# A minibinder against a DUF1549 protein, side chain by side chain

Let us begin with the surface our binder covered. It belonged to a DUF1549 domain-containing protein from Oscillatoriales, and it was mostly helical: a patch of valine, leucine and aromatic side chains, with a glutamate and some polar loop residues close by.

The target sequence: MRILLGGLLASFVLWAFPAWGQISDSQVVALVEALRLVTSNSSGRDDGLESAWNIKPANIRRWSRLCLGEELTPEQFNLDRMKAQNILVCVMEDVLRTEYPLSGNDEEIAVRRAAAWWVSGDANLYDRGEFRHYTQQVLELYQNLRAQPSDFLPNRTAKTVK

The starting minibinder, 69 residues long: MKLTKRQKEFRKNLKEISDLRKKYPSEENQKIYDMAIVLLINDYIQEGEPLKSLRKIYKEFKKEEYGEE

Here is the predicted structure of the unmutated complex.
Amino acid sequence: MRILLGGLLASFVLWAFPAWGQISDSQVVALVEALRLVTSNSSGRDDGLESAWNIKPANIRRWSRLCLGEELTPEQFNLDRMKAQNILVCVMEDVLRTEYPLSGNDEEIAVRRAAAWWVSGDANLYDRGEFRHYTQQVLELYQNLRAQPSDFLPNRTAKTVK
Amino acid sequence: MKLTKRQKEFRKNLKEISDLRKKYPSEENQKIYDMAIVLLINDYIQEGEPLKSLRKIYKEFKKEEYGEE
């Protein structure tokens, strides 16, 4: 949930505030992909499916309605990587926007807090016990993804074959 | 102290990971087991188990299995 502050303050801050407080698309996409890779690399439950996010069916329905305006079944979510990624980008953008100020505007801590929330529902666990290693791994993958410019969305110039 | 059926299953899965940890105790593998524990907890959270309950069960499991706090 993003809220722009209105009034005179918003007028002057428009030139700088979006750059200071706004989470970029590349940050969110990198986090979402890092969450997927951590699951794939560390779990024996990887089915080889493209949408290996391990999301509860109820959340698939709720988040798809919220983020896409349409309800997906678990099967549709698992088969359509682009819709799955768009849903998770929508969800994790809101999470990062929440966690960034709670981290003292420290990107590394914000990412680790978001990862802790993702896996446990409690961002404050980001540096506790086994969760510390999980969030550190997510951060490392996130940083690698941020360092490698890539198109996470297929750049399909569809050559229609009719 | 009574565990539900799902919580007993969770504890059984903890035991399976613990047996692997004992069989392959290298330092590099410890990170793999820690990740497996986190992902197991996540699986049960997504099925509706409260985080506090899972953490309590895991803490008690560690005490029984390793003498940890």
């Amino acid at each position: 949930m993003r809220i722009l502050l209105g009034g005179l303050l918003a007028s002057f801050v428009l030139w700088a505030f979006p750059a200071w407080g706004q989470i970029s698309d590349s940050q969110v996409v990198a986090l979402v992909e890092a969450l997927r890779l951590v699951t794939s690399n560390s779990s024996g439950r990887d089915d080889g499916l493209e949408s290996a996010w391990n999301i509860k069916p109820a959340n698939i329905r709720r988040w798809s309605r919220l983020c896409l305006g349409e309800e997906l079944t678990p099967e549709q979510f698992n088969l359509d990587r682009m819709k799955a990624q768009n849903i998770l980008v929508c969800v994790m953008e809101d999470v990062l926007r929440t966690e960034y100020p709670l981290s003292g505007n420290d990107e590394e801590i914000a990412v680790r807090r978001a990862a802790a929330w993702w896996v446990s529902g409690d961002a404050n666990l980001y540096d506790r016990g086994e969760f510390r290693h999980y969030t550190q791994q997510v951060l490392e993958l996130y940083q690698n993804l941020r360092a490698q410019p890539s198109d996470f969305l297929p750049n399909r110039t569809a050559k229609t074959v009719k | 102290m009574k565990l539900t059926k799902r919580q007993k299953e969770f504890r059984k899965n903890l035991k399976e990971i613990s047996d692997l940890r004992k069989k392959y105790p290298s330092e590099e593998n410890q990170k793999i087991y820690d990740m497996a524990i986190v992902l197991l907890i996540n699986d049960y959270i997504q099925e509706g188990e409260p985080l506090k309950s899972l953490r309590k069960i895991y803490k008690e499991f560690k005490k029984e299995e390793y003498g940890e706090e």

The binder's second helix supplied most of the contacts. Its Val38 sat against target Val119, Glu130, Phe131 and Tyr134, while its Gln46 reached the target loop from Asn54 to Lys56. The third helix touched target Ser120, Leu125 and Glu130.

Every structure and outcome here came from computation, and none from an assay. In each trial, a script made one or more replacements in the best design so far, which I will call the incumbent.

## Around target Phe131

The first trial, Ile41Lys, brought a large loss in predicted affinity. Binder Ile41, on the second helix, had rested against target Phe131; with lysine there, the binder could not be placed reliably. A charged group was presumably a costly substitute for hydrocarbon beside that ring. The starting design stayed.

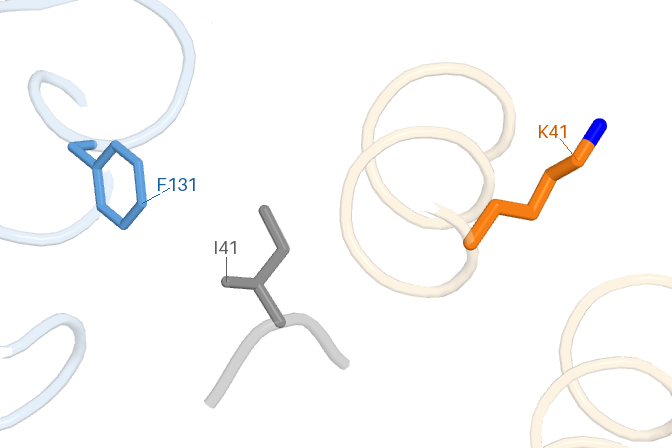
Ile41Lys overlaid on the earlier pose beside target Phe131, with the old side chain gray, the new one orange and the target blue. Only one of the repeated predictions is pictured each time, with dashes for its possible hydrogen bonds; the text goes by what most predictions agree on, which may be fewer bonds.

When the binder took on Arg55Leu, its predicted engagement with the target was enhanced. The arginine, on the third helix, had leaned on target Leu125, whereas the leucine met target Phe131. A compact, nonpolar side chain plausibly suited this greasy patch better, and the variant became the incumbent.

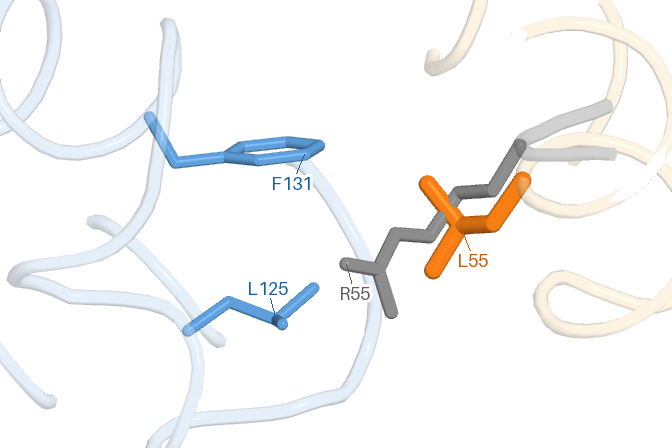
Arg55Leu with target Leu125 and Phe131.

## Along the second helix to the target loop

Given Asp34Lys, Gln46Phe and Lys62Gly together, the binder was expected to bind far worse. Binder Asp34 had lain against target Glu130, which binder Lys62 only grazed, and binder Gln46 had hydrogen-bonded to the backbone of target Asn54 and Lys56. No dependable complex emerged. Phenylalanine could not have made those bonds, but we cannot assign the loss to one replacement. All three were dropped.

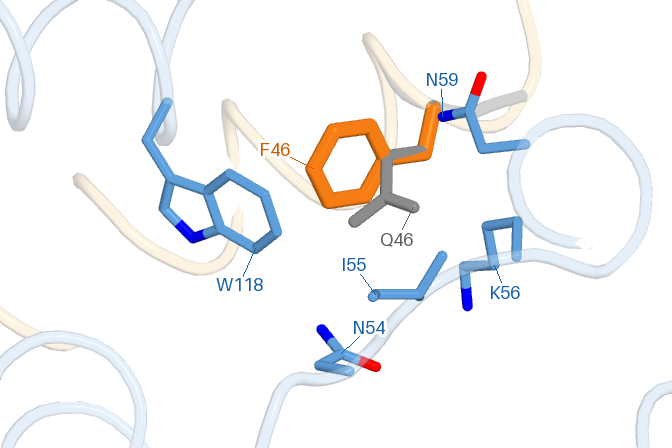
Gln46Phe overlaid on the earlier pose, near target Asn54, Ile55 and Lys56.

Next, binding was modelled for Asn42Leu, which hurt it badly. Binder Asn42 had touched target Val119 and hydrogen-bonded to its backbone. Leucine offered similar bulk without the amide, and the binder's position became uncertain, suggesting that the hydrogen bond mattered. Asparagine stayed.

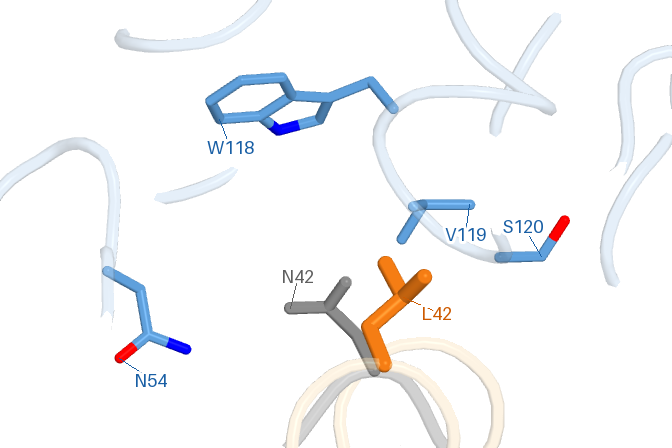
Asn42Leu overlaid on the earlier pose, near target Trp118, Val119 and Ser120.

The model said that Met35Leu, Ile41Asn and Glu47His together greatly weakened the interface. Binder Met35 had nestled against target Val38, Tyr134 and Gln137, binder Ile41 had covered target Phe131, and binder Glu47 had brushed target Lys56. The variant found no convincing placement and was discarded. A polar residue at binder position 41 recalled the first trial, although its effect was not isolated here.

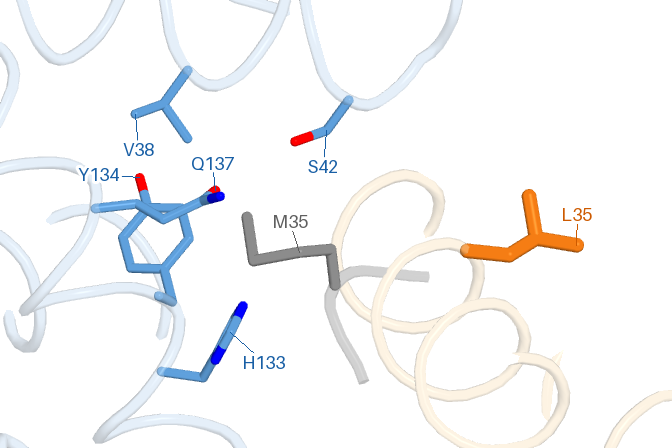
Met35Leu overlaid on the earlier pose, near target Val38, Tyr134 and Gln137.

Asp43Lys gave a gain in predicted affinity. Binder Asp43 had hydrogen-bonded to target Asn54; the lysine scarcely reached that residue, and binder Gln46 also lost its bond to the Asn54 backbone. So the contacts did not explain the gain. Lys43 was carried forward alongside Leu55.

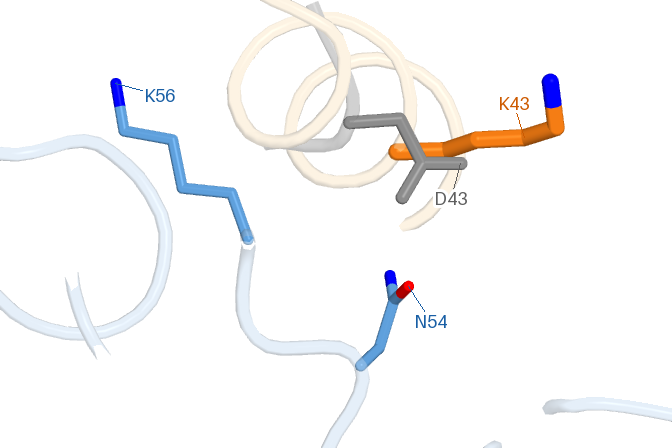
Asp43Lys with target Asn54 and Lys56.

## Facing target Phe131 and Tyr134

When the binder took on Ile41Met, its predicted engagement was roughly preserved. Methionine lay against target Phe131 just as isoleucine had. Together with the lysine and asparagine variants, that suggested a need for hydrophobic character, with some freedom of shape. The incumbent kept isoleucine.

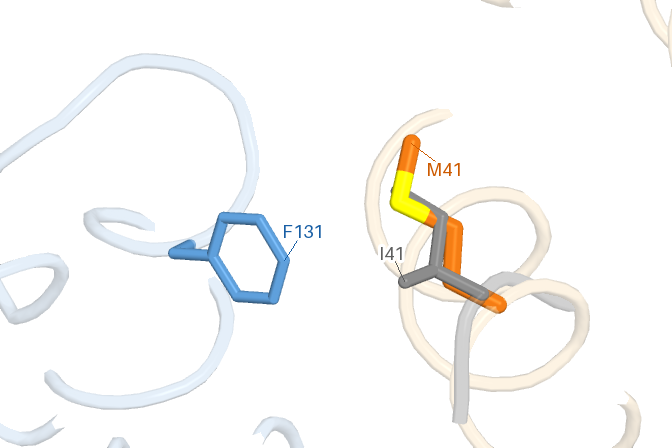
Ile41Met with target Phe131.

Given Val38Trp, the binder was expected to bind much more weakly. Remember that binder Val38 sat among target Val119, Glu130, Phe131 and Tyr134. With tryptophan, no trustworthy arrangement appeared, probably because the indole was too large for that space. The replacement was set aside.

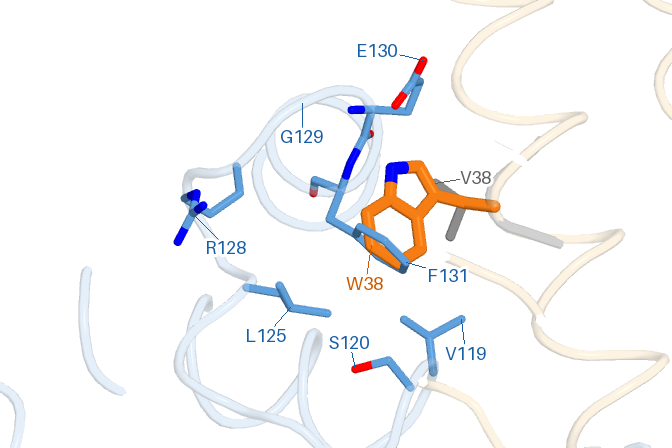
Val38Trp overlaid on the earlier pose, near target Val119, Leu125, Glu130 and Phe131.

Binding was then computed for Asp34Glu, Val38Lys and Lys43Gln, which together hurt it severely. Binder Asp34 had touched target Glu130 and hydrogen-bonded to target His133, binder Val38 had occupied its largely nonpolar site, and binder Lys43 had skimmed target Asn54. The variant could not be positioned with confidence, and the incumbent stood. Burying a charge at position 38 was a plausible cause, though an unproven one.

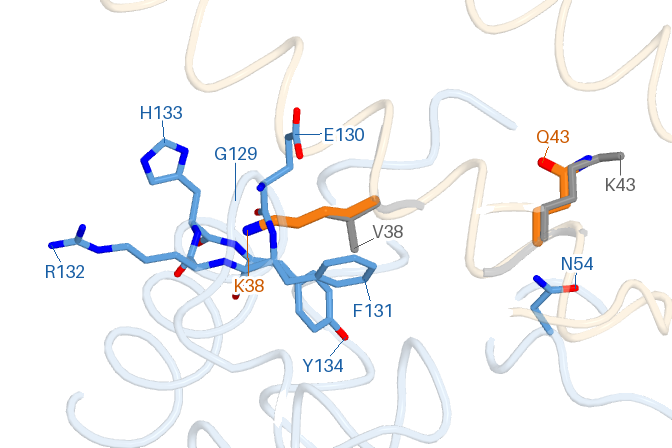
Val38Lys and Lys43Gln overlaid on the earlier pose, with target Asn54, Glu130, Phe131 and Tyr134.

According to the model, Met35Arg weakened the interface greatly. Binder Met35 had lain along target Tyr134 and Gln137, and arginine left the complex ill defined. Perhaps its bulky, charged tip could not settle where the neutral thioether had. Methionine remained.

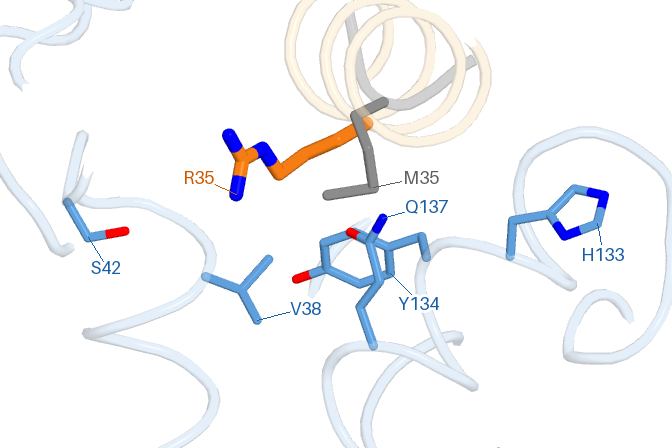
Met35Arg with target Val38, Ser42, His133, Tyr134 and Gln137.

## The third helix and the surface near target Ser120

Ser53Thr produced a gain in predicted affinity. Neither side chain at this third-helix position kept up any contact with the target, so the interface offered no direct explanation. Thr53 joined the incumbent.

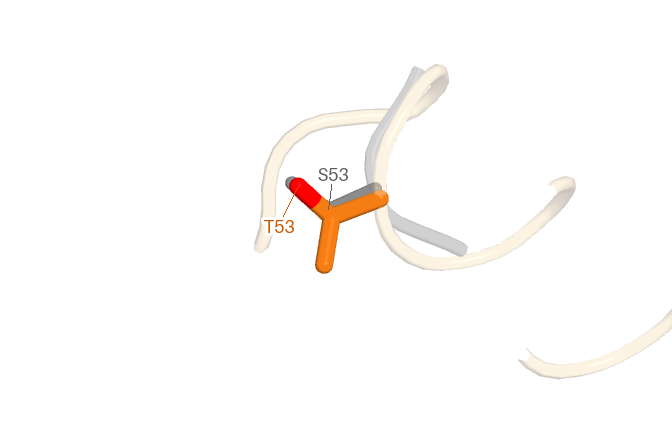
Ser53Thr, with no target residue near enough to be drawn.

When the binder took on Ile37Val, Ile45Trp and Tyr58His, its modelled engagement was enhanced. Binder Ile45 had touched target Ser120, whereas tryptophan spread across target Val119, Ser120 and Gly121. Binder Val37 still met target Glu130, and binder His58 preserved the tyrosine's packing and hydrogen bond to that glutamate.

Elsewhere, binder Leu55 recovered a lapsed contact with target Phe131, and binder Lys62 regained a salt bridge to target Glu130. The broad indole may have helped by covering more surface, but the credit belonged to the set. All three replacements were carried forward.

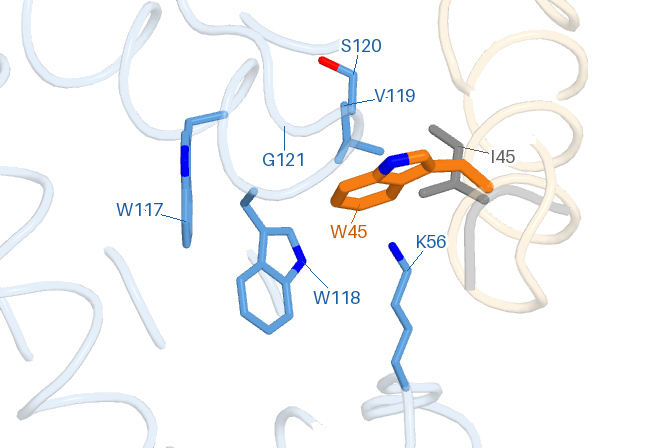
Ile45Trp with target Lys56 and the stretch from Trp117 to Gly121.

## From target Glu130 across to Val119

Given Val37Lys, the binder was expected to bind worse. Binder Val37 had pressed against target Glu130; lysine kept that contact and added a salt bridge. Why was that not enough? Possibly the cost of desolvating and ordering the lysine outweighed the attraction, especially with binder His58 and Lys62 already engaging the glutamate. Valine stayed.

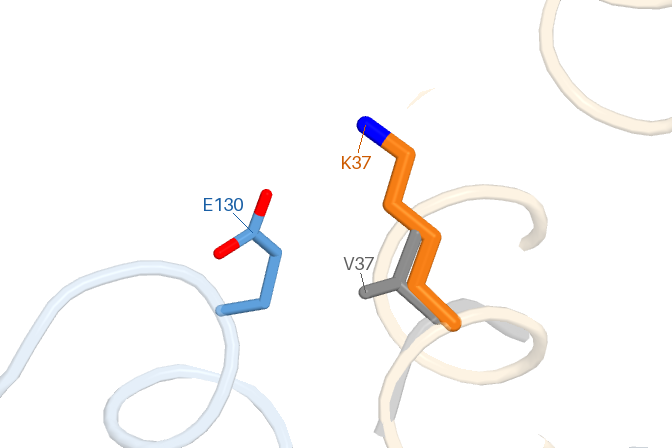
Val37Lys with target Glu130.

Binding was modelled for Asp34Pro, which neither helped nor hurt appreciably. Like the aspartate, binder Pro34 touched target Glu130 and His133. It gave up the hydrogen bond to the histidine but also removed a negative charge beside the glutamate, and those effects may have cancelled. The incumbent kept Asp34.

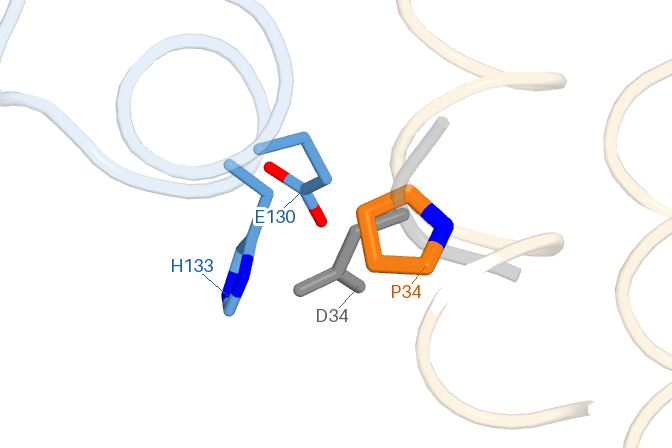
Asp34Pro with target Glu130 and His133.

The model said that Asn42Val sharply weakened the interface. Valine's side chain could not reproduce the hydrogen bond from binder Asn42 to the backbone of target Val119, and no reliable complex was found. Leucine had fared similarly, which pointed to the missing amide more than to size. Asparagine was retained.

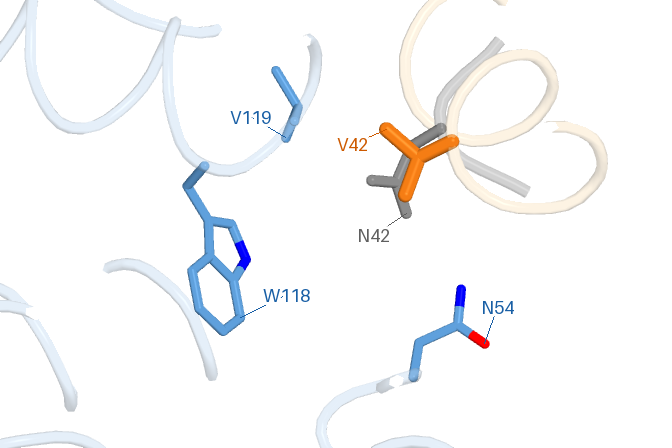
Asn42Val with target Asn54, Trp118 and Val119.

Val38Leu led to a large loss in predicted affinity. Binder Val38 had fitted among target Val119, Glu130, Phe131 and Tyr134, but with leucine the binder had no well-supported placement. Leucine was hydrophobic too, yet longer and differently branched. Together with the tryptophan result, this suggested a site with very little spare room. The incumbent was unchanged.

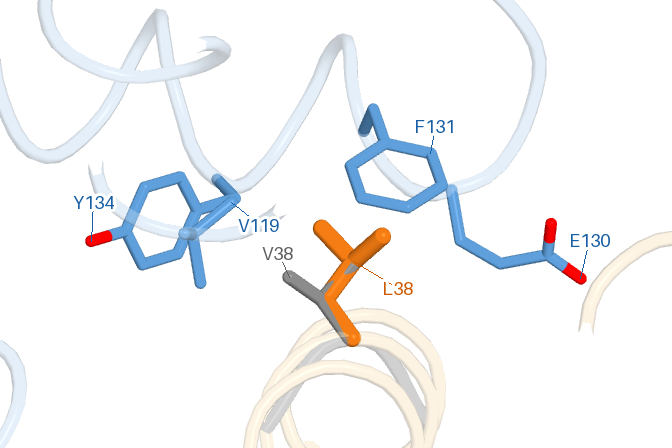
Val38Leu overlaid on the earlier pose, among target Val119, Glu130, Phe131 and Tyr134.

## The whole interface

The best design came from the twelfth trial and carried Ile37Val, Asp43Lys, Ile45Trp, Ser53Thr, Arg55Leu and Tyr58His. Its predicted binding was far better than the starting design's, and its interface was modelled with confidence.

Its sequence: MKLTKRQKEFRKNLKEISDLRKKYPSEENQKIYDMAVVLLINKYWQEGEPLKTLLKIHKEFKKEEYGEE

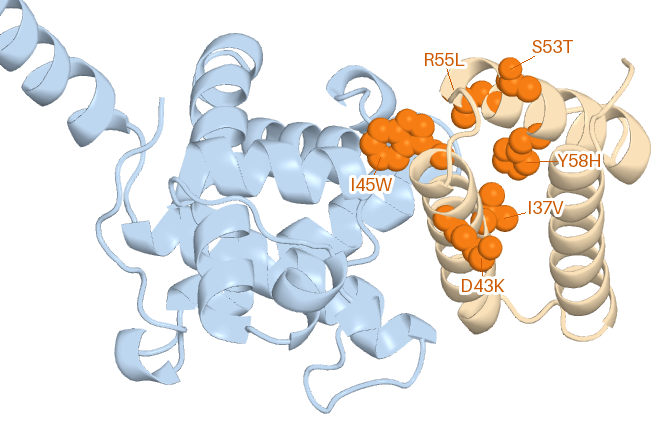
The whole final complex, with the target pale blue, the binder pale orange and the side chains that differ from the start as orange spheres.

So what did this target want? At the centre, the predictions favored a small, branched valine at binder position 38, an asparagine at 42 to bond with the backbone of target Val119, and a hydrophobic isoleucine or methionine at 41 against target Phe131. Around that core, they preferred leucine to arginine at binder position 55 and methionine to arginine at 35.

They also favored binder Trp45, Val37 and His58, though only as a group, with His58 and Lys62 supplying polar partners for target Glu130. Binder Gln46 held the target loop's backbone but was never tested alone. Binder position 34 tolerated proline, while Lys43 and Thr53 helped for reasons the contacts did not reveal.

The predictions argued against larger side chains at binder position 38, nonpolar ones at 42, and positive charges at 35, 37 or 41, even where, as at 37, the charge bought a new salt bridge.